# Fitting a minibinder to the strands and loops of a fibronectin type III domain

How can a small helical protein cover exposed greasy side chains while satisfying the charges and backbone groups beside them? This site posed that problem to a 63-residue minibinder. The target was a fibronectin type III domain-containing protein from Paenibacillus, possibly just one domain of it. All structures and binding effects here are model predictions, not experimental findings.

Target sequence: MIAQAGAERTQSGDIYAPIWNAGNLTATDVNKTGMTLTWTAATDNIGVTGYNIYKAADGTYTEIASLGNVTTYKVTGLSKDTGYTFVIRAVDAAGNWSADGPGATVKTDHDNRDNNPGKEKRE

Starting binder: DDVRREFVEEFERLGGNRFFAEQAARDERLFRNFLVSIAERPKFPPEYRRLARRSLRRLERLQ

Modelled complex:
Amino acid sequence: MIAQAGAERTQSGDIYAPIWNAGNLTATDVNKTGMTLTWTAATDNIGVTGYNIYKAADGTYTEIASLGNVTTYKVTGLSKDTGYTFVIRAVDAAGNWSADGPGATVKTDHDNRDNNPGKEKRE
Amino acid sequence: DDVRREFVEEFERLGGNRFFAEQAARDERLFRNFLVSIAERPKFPPEYRRLARRSLRRLERLQ
């Protein structure tokens, strides 16, 4: 496999942005103020150098993280019992950002059953 | 720029992400790369690719 031919053509004038063919974004460890996001790595002929996470609302995108070449991130500082839509973009060394990216809508938890902070209890 | 604005509007109408297109449209080199990345990739629908190719031709005429 010779990736160099693609990289040379990409660097010499027609530089391709990262792309997902079947991207996925999932949330785990969801609590009332945060969650852990994990996403499928994008592919790129010259390599992905980073990812941004955006919070989307009514067509407006707010950057919440600018990361290196990692595929997981713990989001904090969210409001409880609130739905959030997240979208990921990937970037390469030439500064090209993906034209799309995986997204998900996730709702943070409400307070524990009666708003008591504290320790876990079996119910 | 009419080319960038019209691309962004039509891209969104076709189902593309307007915010991503607007970010790319801020810089001519990155916009050209964004268009090439769509035009030459089979993942994208033919209508996206045709729009991207047409937009590239229009940019060439403005030089």

The target's strands presented Tyr54, Tyr61, Val87 and Arg89, and its loops offered stretches from Asp14 to Trp20 and from Ala94 to Gly101. Every change below was made in the binder, and each variant was compared with the incumbent, the best design up to that point.

## 1. Phe20Ile and Arg41His

Phe20, in the binder's second helix, lay against target Val87, Arg89, Ala99 and Asp100. Arg41, in a loop, rested on target Tyr16 and Ile19 and hydrogen-bonded to the Ala17 backbone. The variant came out far behind the incumbent in prediction. It had no reliable placement on the target, perhaps because both replacements had less reach.

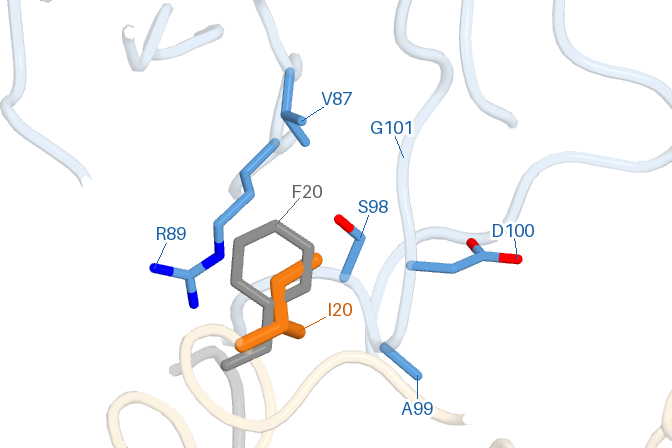
Phe20Ile is shown near target Val87, Arg89, Ala99 and Asp100, with the old side chain gray, the new one orange and target residues blue. Only one of the repeated predictions is pictured each time, with dashes for its possible hydrogen bonds; the discussion ignores those that don't recur across predictions.

## 2. Phe19Leu and Arg41Ala

Phe19, in the second helix, touched target Tyr54 and Tyr61, while Arg41 lay along the target's Tyr16 loop. The modelled complex was likely much looser than the incumbent's. Its geometry was uncertain, but alanine could hardly have replaced arginine's long chain or hydrogen-bonding tip.

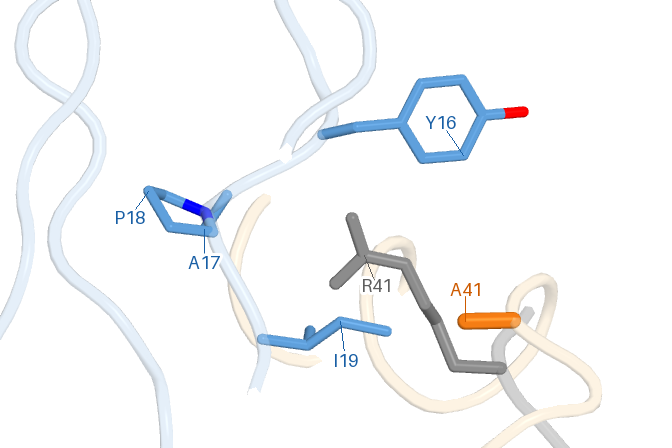
Arg41Ala is shown beside target Tyr16, Ala17 and Ile19.

## 3. Phe19Tyr and Leu30Arg

Phe19 met both target tyrosines, and Leu30, in the third helix, only grazed target Ala94, Gly95 and Asn96. For predicted binding, the pair was detrimental. Tyr19 kept both partners and Arg30 hydrogen-bonded to the target's Gly95 backbone, but binder Phe20 lost Ala99 and Phe44 lost Ile19. The new bond may not have repaid that nonpolar packing.

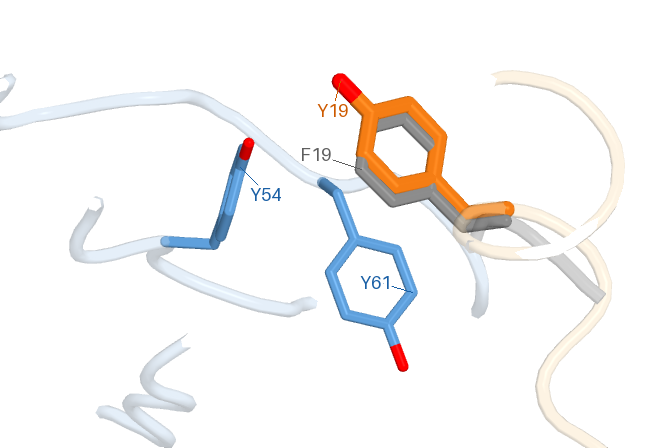
Phe19Tyr is shown with target Tyr54 and Tyr61.

## 4. Phe19Leu and Phe20Tyr

These neighboring rings together spanned the target from Tyr54 and Tyr61 to Ala99 and Asp100. Changing them seemed to hurt binding in the model. No dependable arrangement emerged, though tyrosine's hydroxyl might have been awkward to bury near target Val87.

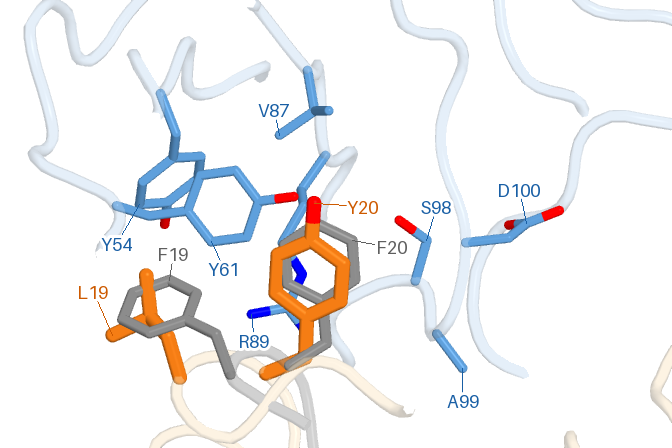
Phe20Tyr and Phe19Leu are shown near target Tyr54, Tyr61, Val87 and Arg89.

## 5. Phe20Tyr and Ser55Ala

Phe20 covered the target's Val87 and Arg89 patch, whereas Ser55, in the fourth helix, had no lasting partner on the target. This binder was predicted to bind much more weakly than the incumbent. It could not be placed with confidence. Suspicion again fell on Tyr20, although an effect of Ala55 on the fold remained possible.

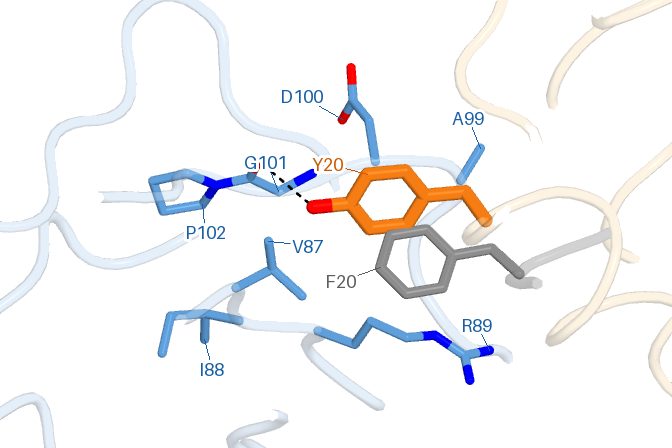
Phe20Tyr is shown near target Val87, Arg89, Ala99 and Asp100.

## 6. Ser37Ala and Glu40Phe

In the third helix, Ser37 hydrogen-bonded to the target's Ala17 backbone. Glu40 leaned on and hydrogen-bonded to target Tyr16, close to the like charge of Asp14. The prediction put this variant far behind the incumbent. No clear complex formed, plausibly because neither new side chain could make those hydrogen bonds.

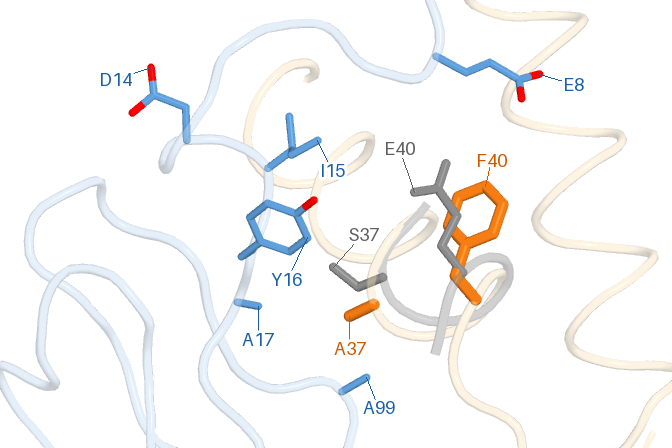
Glu40Phe and Ser37Ala are shown near target Asp14, Tyr16 and Ala17.

## 7. Phe20Ile and Asn33Met

Phe20 lay across target Val87 and Arg89, and Asn33, in the third helix, touched and hydrogen-bonded to target Asn96. The computed complex was likely far looser than the incumbent's. Its arrangement was unresolved, and losing either the flat ring or the polar amide could have been responsible.

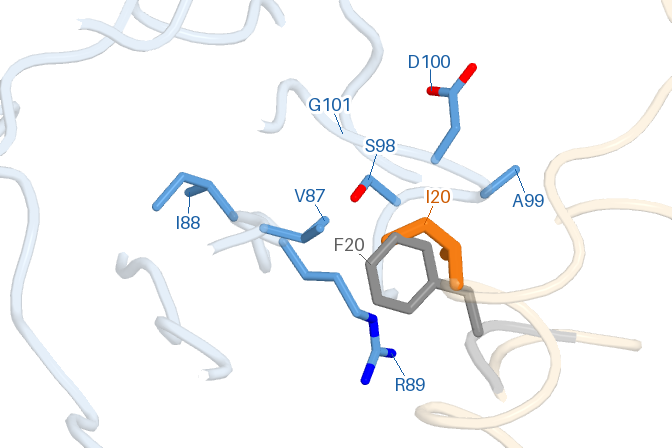
Phe20Ile is shown with target Val87, Arg89, Ala99 and Asp100.

## 8. Leu30Gln and Glu40Val

Leu30 brushed the target's Ala94 to Asn96 stretch, while Glu40 engaged target Tyr16. These changes were strongly detrimental to predicted binding. The model offered no trustworthy contacts. Valine would have removed the charge repulsion with target Asp14, but it also lacks a hydrogen-bonding group and suits helices poorly.

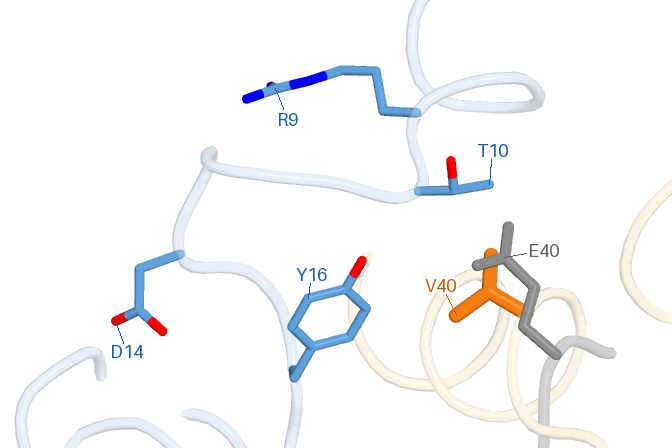
Glu40Val is shown near target Asp14 and Tyr16.

## 9. Phe20Trp and Glu40Asp

Phe20 touched target Val87, Arg89, Ala99 and Asp100, and Glu40 bonded to target Tyr16 near Asp14. This pair seemed to help binding in the model, and the variant became the incumbent.

Trp20 kept Val87 and Arg89 and reached Tyr54 and Tyr61, giving up Ala99 and Asp100. Asp40 preserved the packing and hydrogen bond with Tyr16 but no longer sat close to Asp14. Binder Asn17 also settled against target Tyr61, and Phe44 against Asp100. Broader aromatic coverage and reduced repulsion were both plausible causes, and could not be separated.

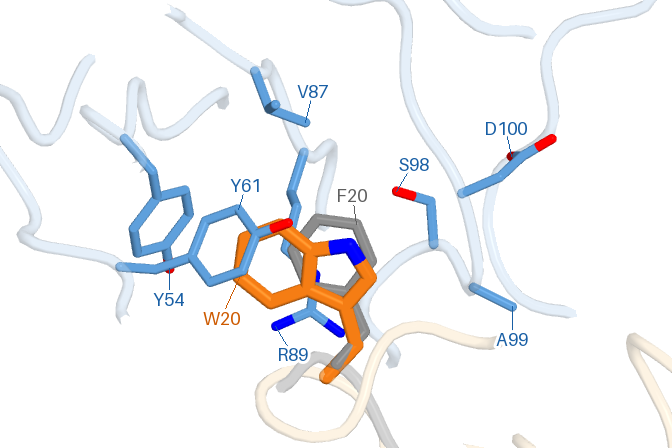
Phe20Trp is shown among target Tyr54, Tyr61, Val87 and Arg89.

## 10. Phe19Leu and Trp20Tyr

Phe19 and Trp20 both touched target Tyr54 and Tyr61, with Trp20 also covering Val87 and Arg89. This binder was expected to bind far more weakly than the incumbent. Leu19 retained only Tyr54, Tyr20 lay on Arg89 and Ala99, and binder Asn17 lost its hydrogen bond to Tyr61. Shrinking both side chains probably left too much of the strand surface uncovered.

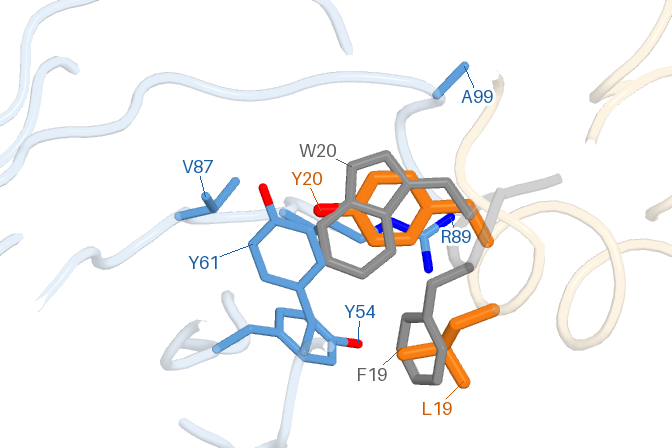
Trp20Tyr and Phe19Leu are shown with target Tyr54, Tyr61, Val87, Arg89 and Ala99.

## 11. Asn33His and Phe34Asp

Asn33 touched target Ile15 and hydrogen-bonded to Asn96, while its helical neighbor Phe34 sat on target Ala99. The variant fell far behind the incumbent in prediction. No convincing complex appeared. Putting a charge against alanine's methyl group was probably costly, though histidine may also have fitted badly.

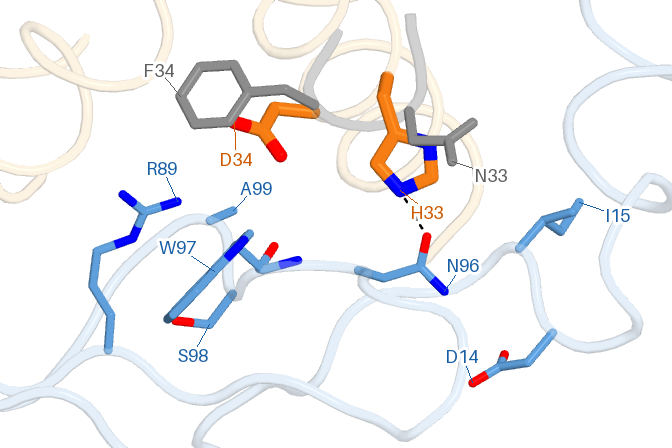
Asn33His and Phe34Asp are shown near target Ile15, Asn96 and Ala99.

## 12. Asn17Ile and Phe19Leu

Asn17, in the loop before the second helix, touched and hydrogen-bonded to target Tyr61. Phe19 met Tyr54 and Tyr61. The modelled complex was likely tighter than the incumbent's, and both changes were carried forward.

Ile17 lay against Tyr61 and Leu19 against Tyr54. Binder Trp20 left Tyr61, gained target Ala99 and Asp100, and hydrogen-bonded through its own backbone to Arg89. Aliphatic cover for each tyrosine may have let the tryptophan seat better. Leu19 had appeared only in losing variants before, so its value probably depended on its companions.

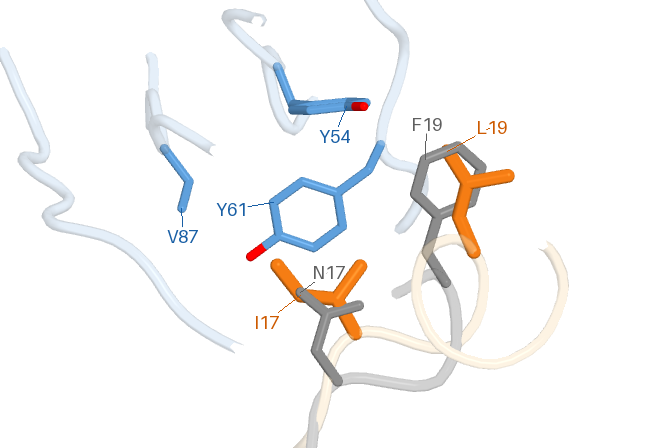
Phe19Leu and Asn17Ile are shown with target Tyr54, Tyr61 and Val87.

## 13. Asp40Ser and Lys43Phe

Asp40 engaged target Tyr16. Lys43, in a loop, lay on target Ile19, hydrogen-bonded to the backbone of the target's own Trp20 and formed a salt bridge with Asp100. The pair was highly detrimental to computed binding. The binder found no definite position, perhaps because phenylalanine could supply neither of lysine's polar interactions.

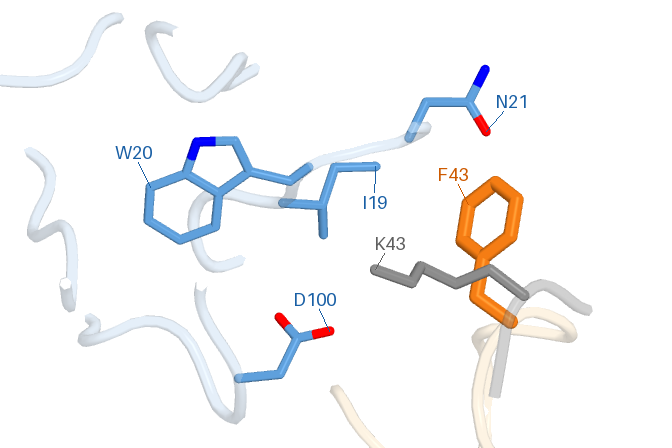
Lys43Phe is shown near target Ile19, Trp20 and Asp100.

## 14. Phe11Tyr and Asp40Pro

Phe11, in the first helix, just reached target Ala99, and Asp40 bonded to target Tyr16. These changes seemed to hurt modelled binding badly. Tyr11 remained marginal, and Pro40 held no stable contact. Binder Arg41 lost target Tyr16 and Ala17, and Lys43 slipped off Ile19. Proline probably distorted the helix end and displaced the following loop.

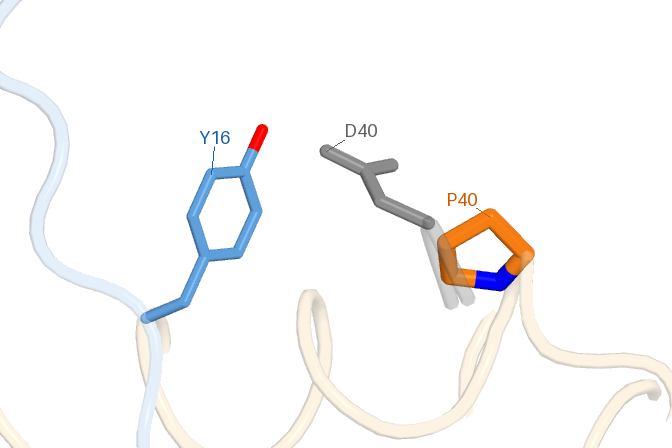
Asp40Pro is shown beside target Tyr16.

## 15. Arg32Gly and Ser37Lys

Arg32, in the third helix, had no persistent target contact, whereas Ser37 bonded to the target's backbone at Ala17. This binder was predicted to bind much more weakly than the incumbent. Its placement was unreliable. Lysine may have been too long for serine's niche, and glycine may have destabilized the helix.

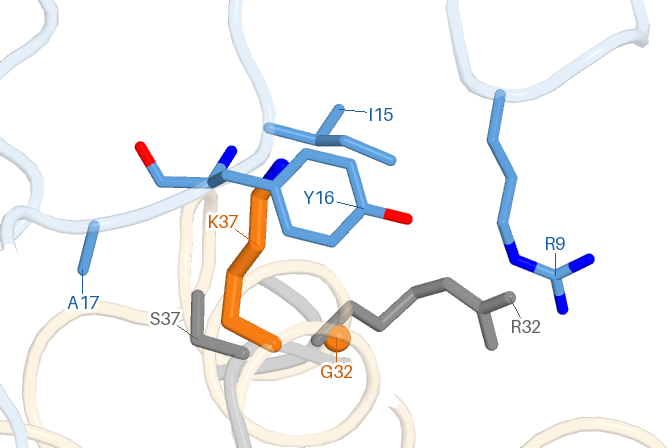
Ser37Lys and Arg32Gly are shown near target Ile15, Tyr16 and Ala17, with the variant laid onto the earlier design's pose.

## 16. Asp1Ser and Phe44Tyr

Asp1, at the binder's N-terminus, made no regular contact with the target. Phe44, in a loop, rested on target Ala99 and Asp100. The variant came out ahead in prediction and replaced the incumbent.

Ser1 stayed uninvolved, while Tyr44 kept Ala99 and exchanged Asp100 for Ile19. A ring bridging nonpolar residues from both target loops was a plausible advantage, although Ser1 could have contributed indirectly.

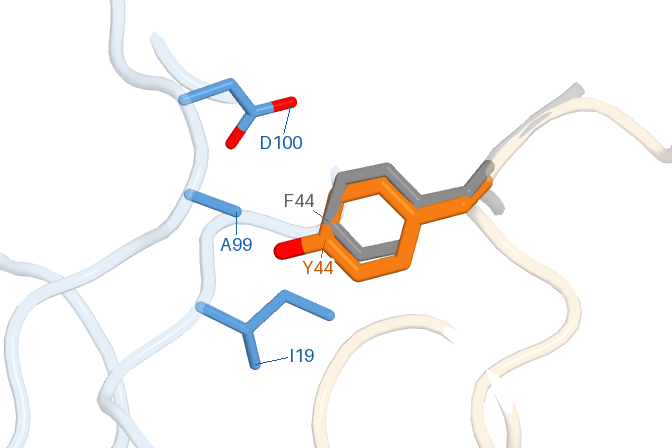
Phe44Tyr is shown with target Ile19, Ala99 and Asp100.

## 17. Phe34Arg and Ser37Asp

Phe34 covered target Ala99, and Ser37 now hydrogen-bonded to the target's backbone at Ile15 and Ala17. The predicted complex was likely much looser than the incumbent's. No credible structure resulted. Both changes put charges where they may have been hard to bury.

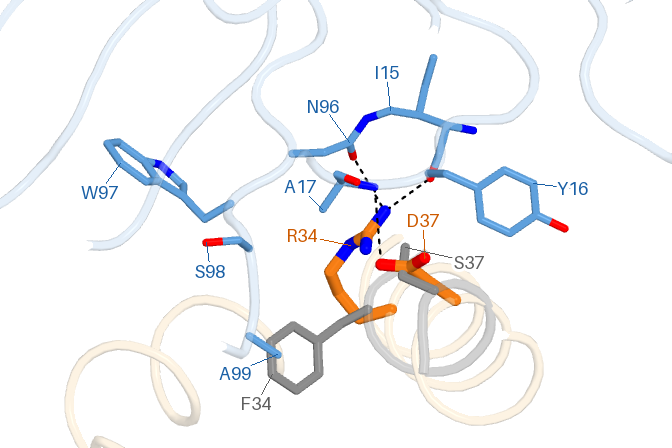
Phe34Arg and Ser37Asp are shown near target Ile15, Ala17 and Ala99.

## 18. Trp20Tyr and Ser37Leu

Binder Trp20 spanned target Tyr54, Val87, Arg89, Ala99 and Asp100, while Ser37 held the target's loop backbone. For predicted binding, the pair was severely detrimental. The model could not settle on a complex. A smaller ring at 20 and a bulky, nonpolar residue at 37 could each have undermined it.

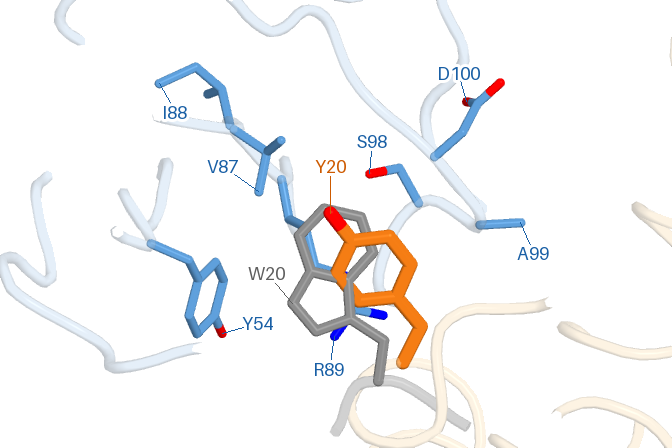
Trp20Tyr is shown near target Tyr54, Val87, Arg89, Ala99 and Asp100.

## The best design and what the target wants

Variant 16 was the best overall, with a confidently modelled interface and a large predicted advantage over the start. It carried Asp1Ser, Asn17Ile, Phe19Leu, Phe20Trp, Glu40Asp and Phe44Tyr.

Final binder: SDVRREFVEEFERLGGIRLWAEQAARDERLFRNFLVSIADRPKYPPEYRRLARRSLRRLERLQ

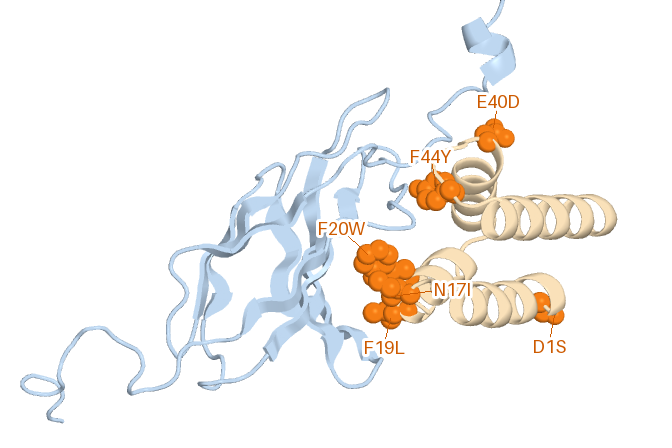
The whole final complex is shown with the target pale blue, the binder pale orange and side chains that differ from the start as orange spheres.

Because changes came in pairs, individual preferences remained inferences. On the target's strands, the predictions favored tryptophan at binder position 20, over Val87 and Arg89, with aliphatic residues at 17 and 19 covering Tyr61 and Tyr54. Around target Ala99, they favored nonpolar cover from binder Phe34, Ile38 and Tyr44.

Along the target's loops, they favored well-placed polar groups: a small hydroxyl at binder position 37 for the backbone, a short acid at 40 for Tyr16, and an amide at 33 for Asn96. Long basic side chains at 41 and 43 combined packing on target Ile19 with backbone hydrogen bonds, and Lys43 also paired with Asp100.

The predictions argued against isoleucine or tyrosine at 20, charge at 34, replacing Ser37, shortening Arg41, an aromatic ring at 43, and proline or other uncharged residues at 40.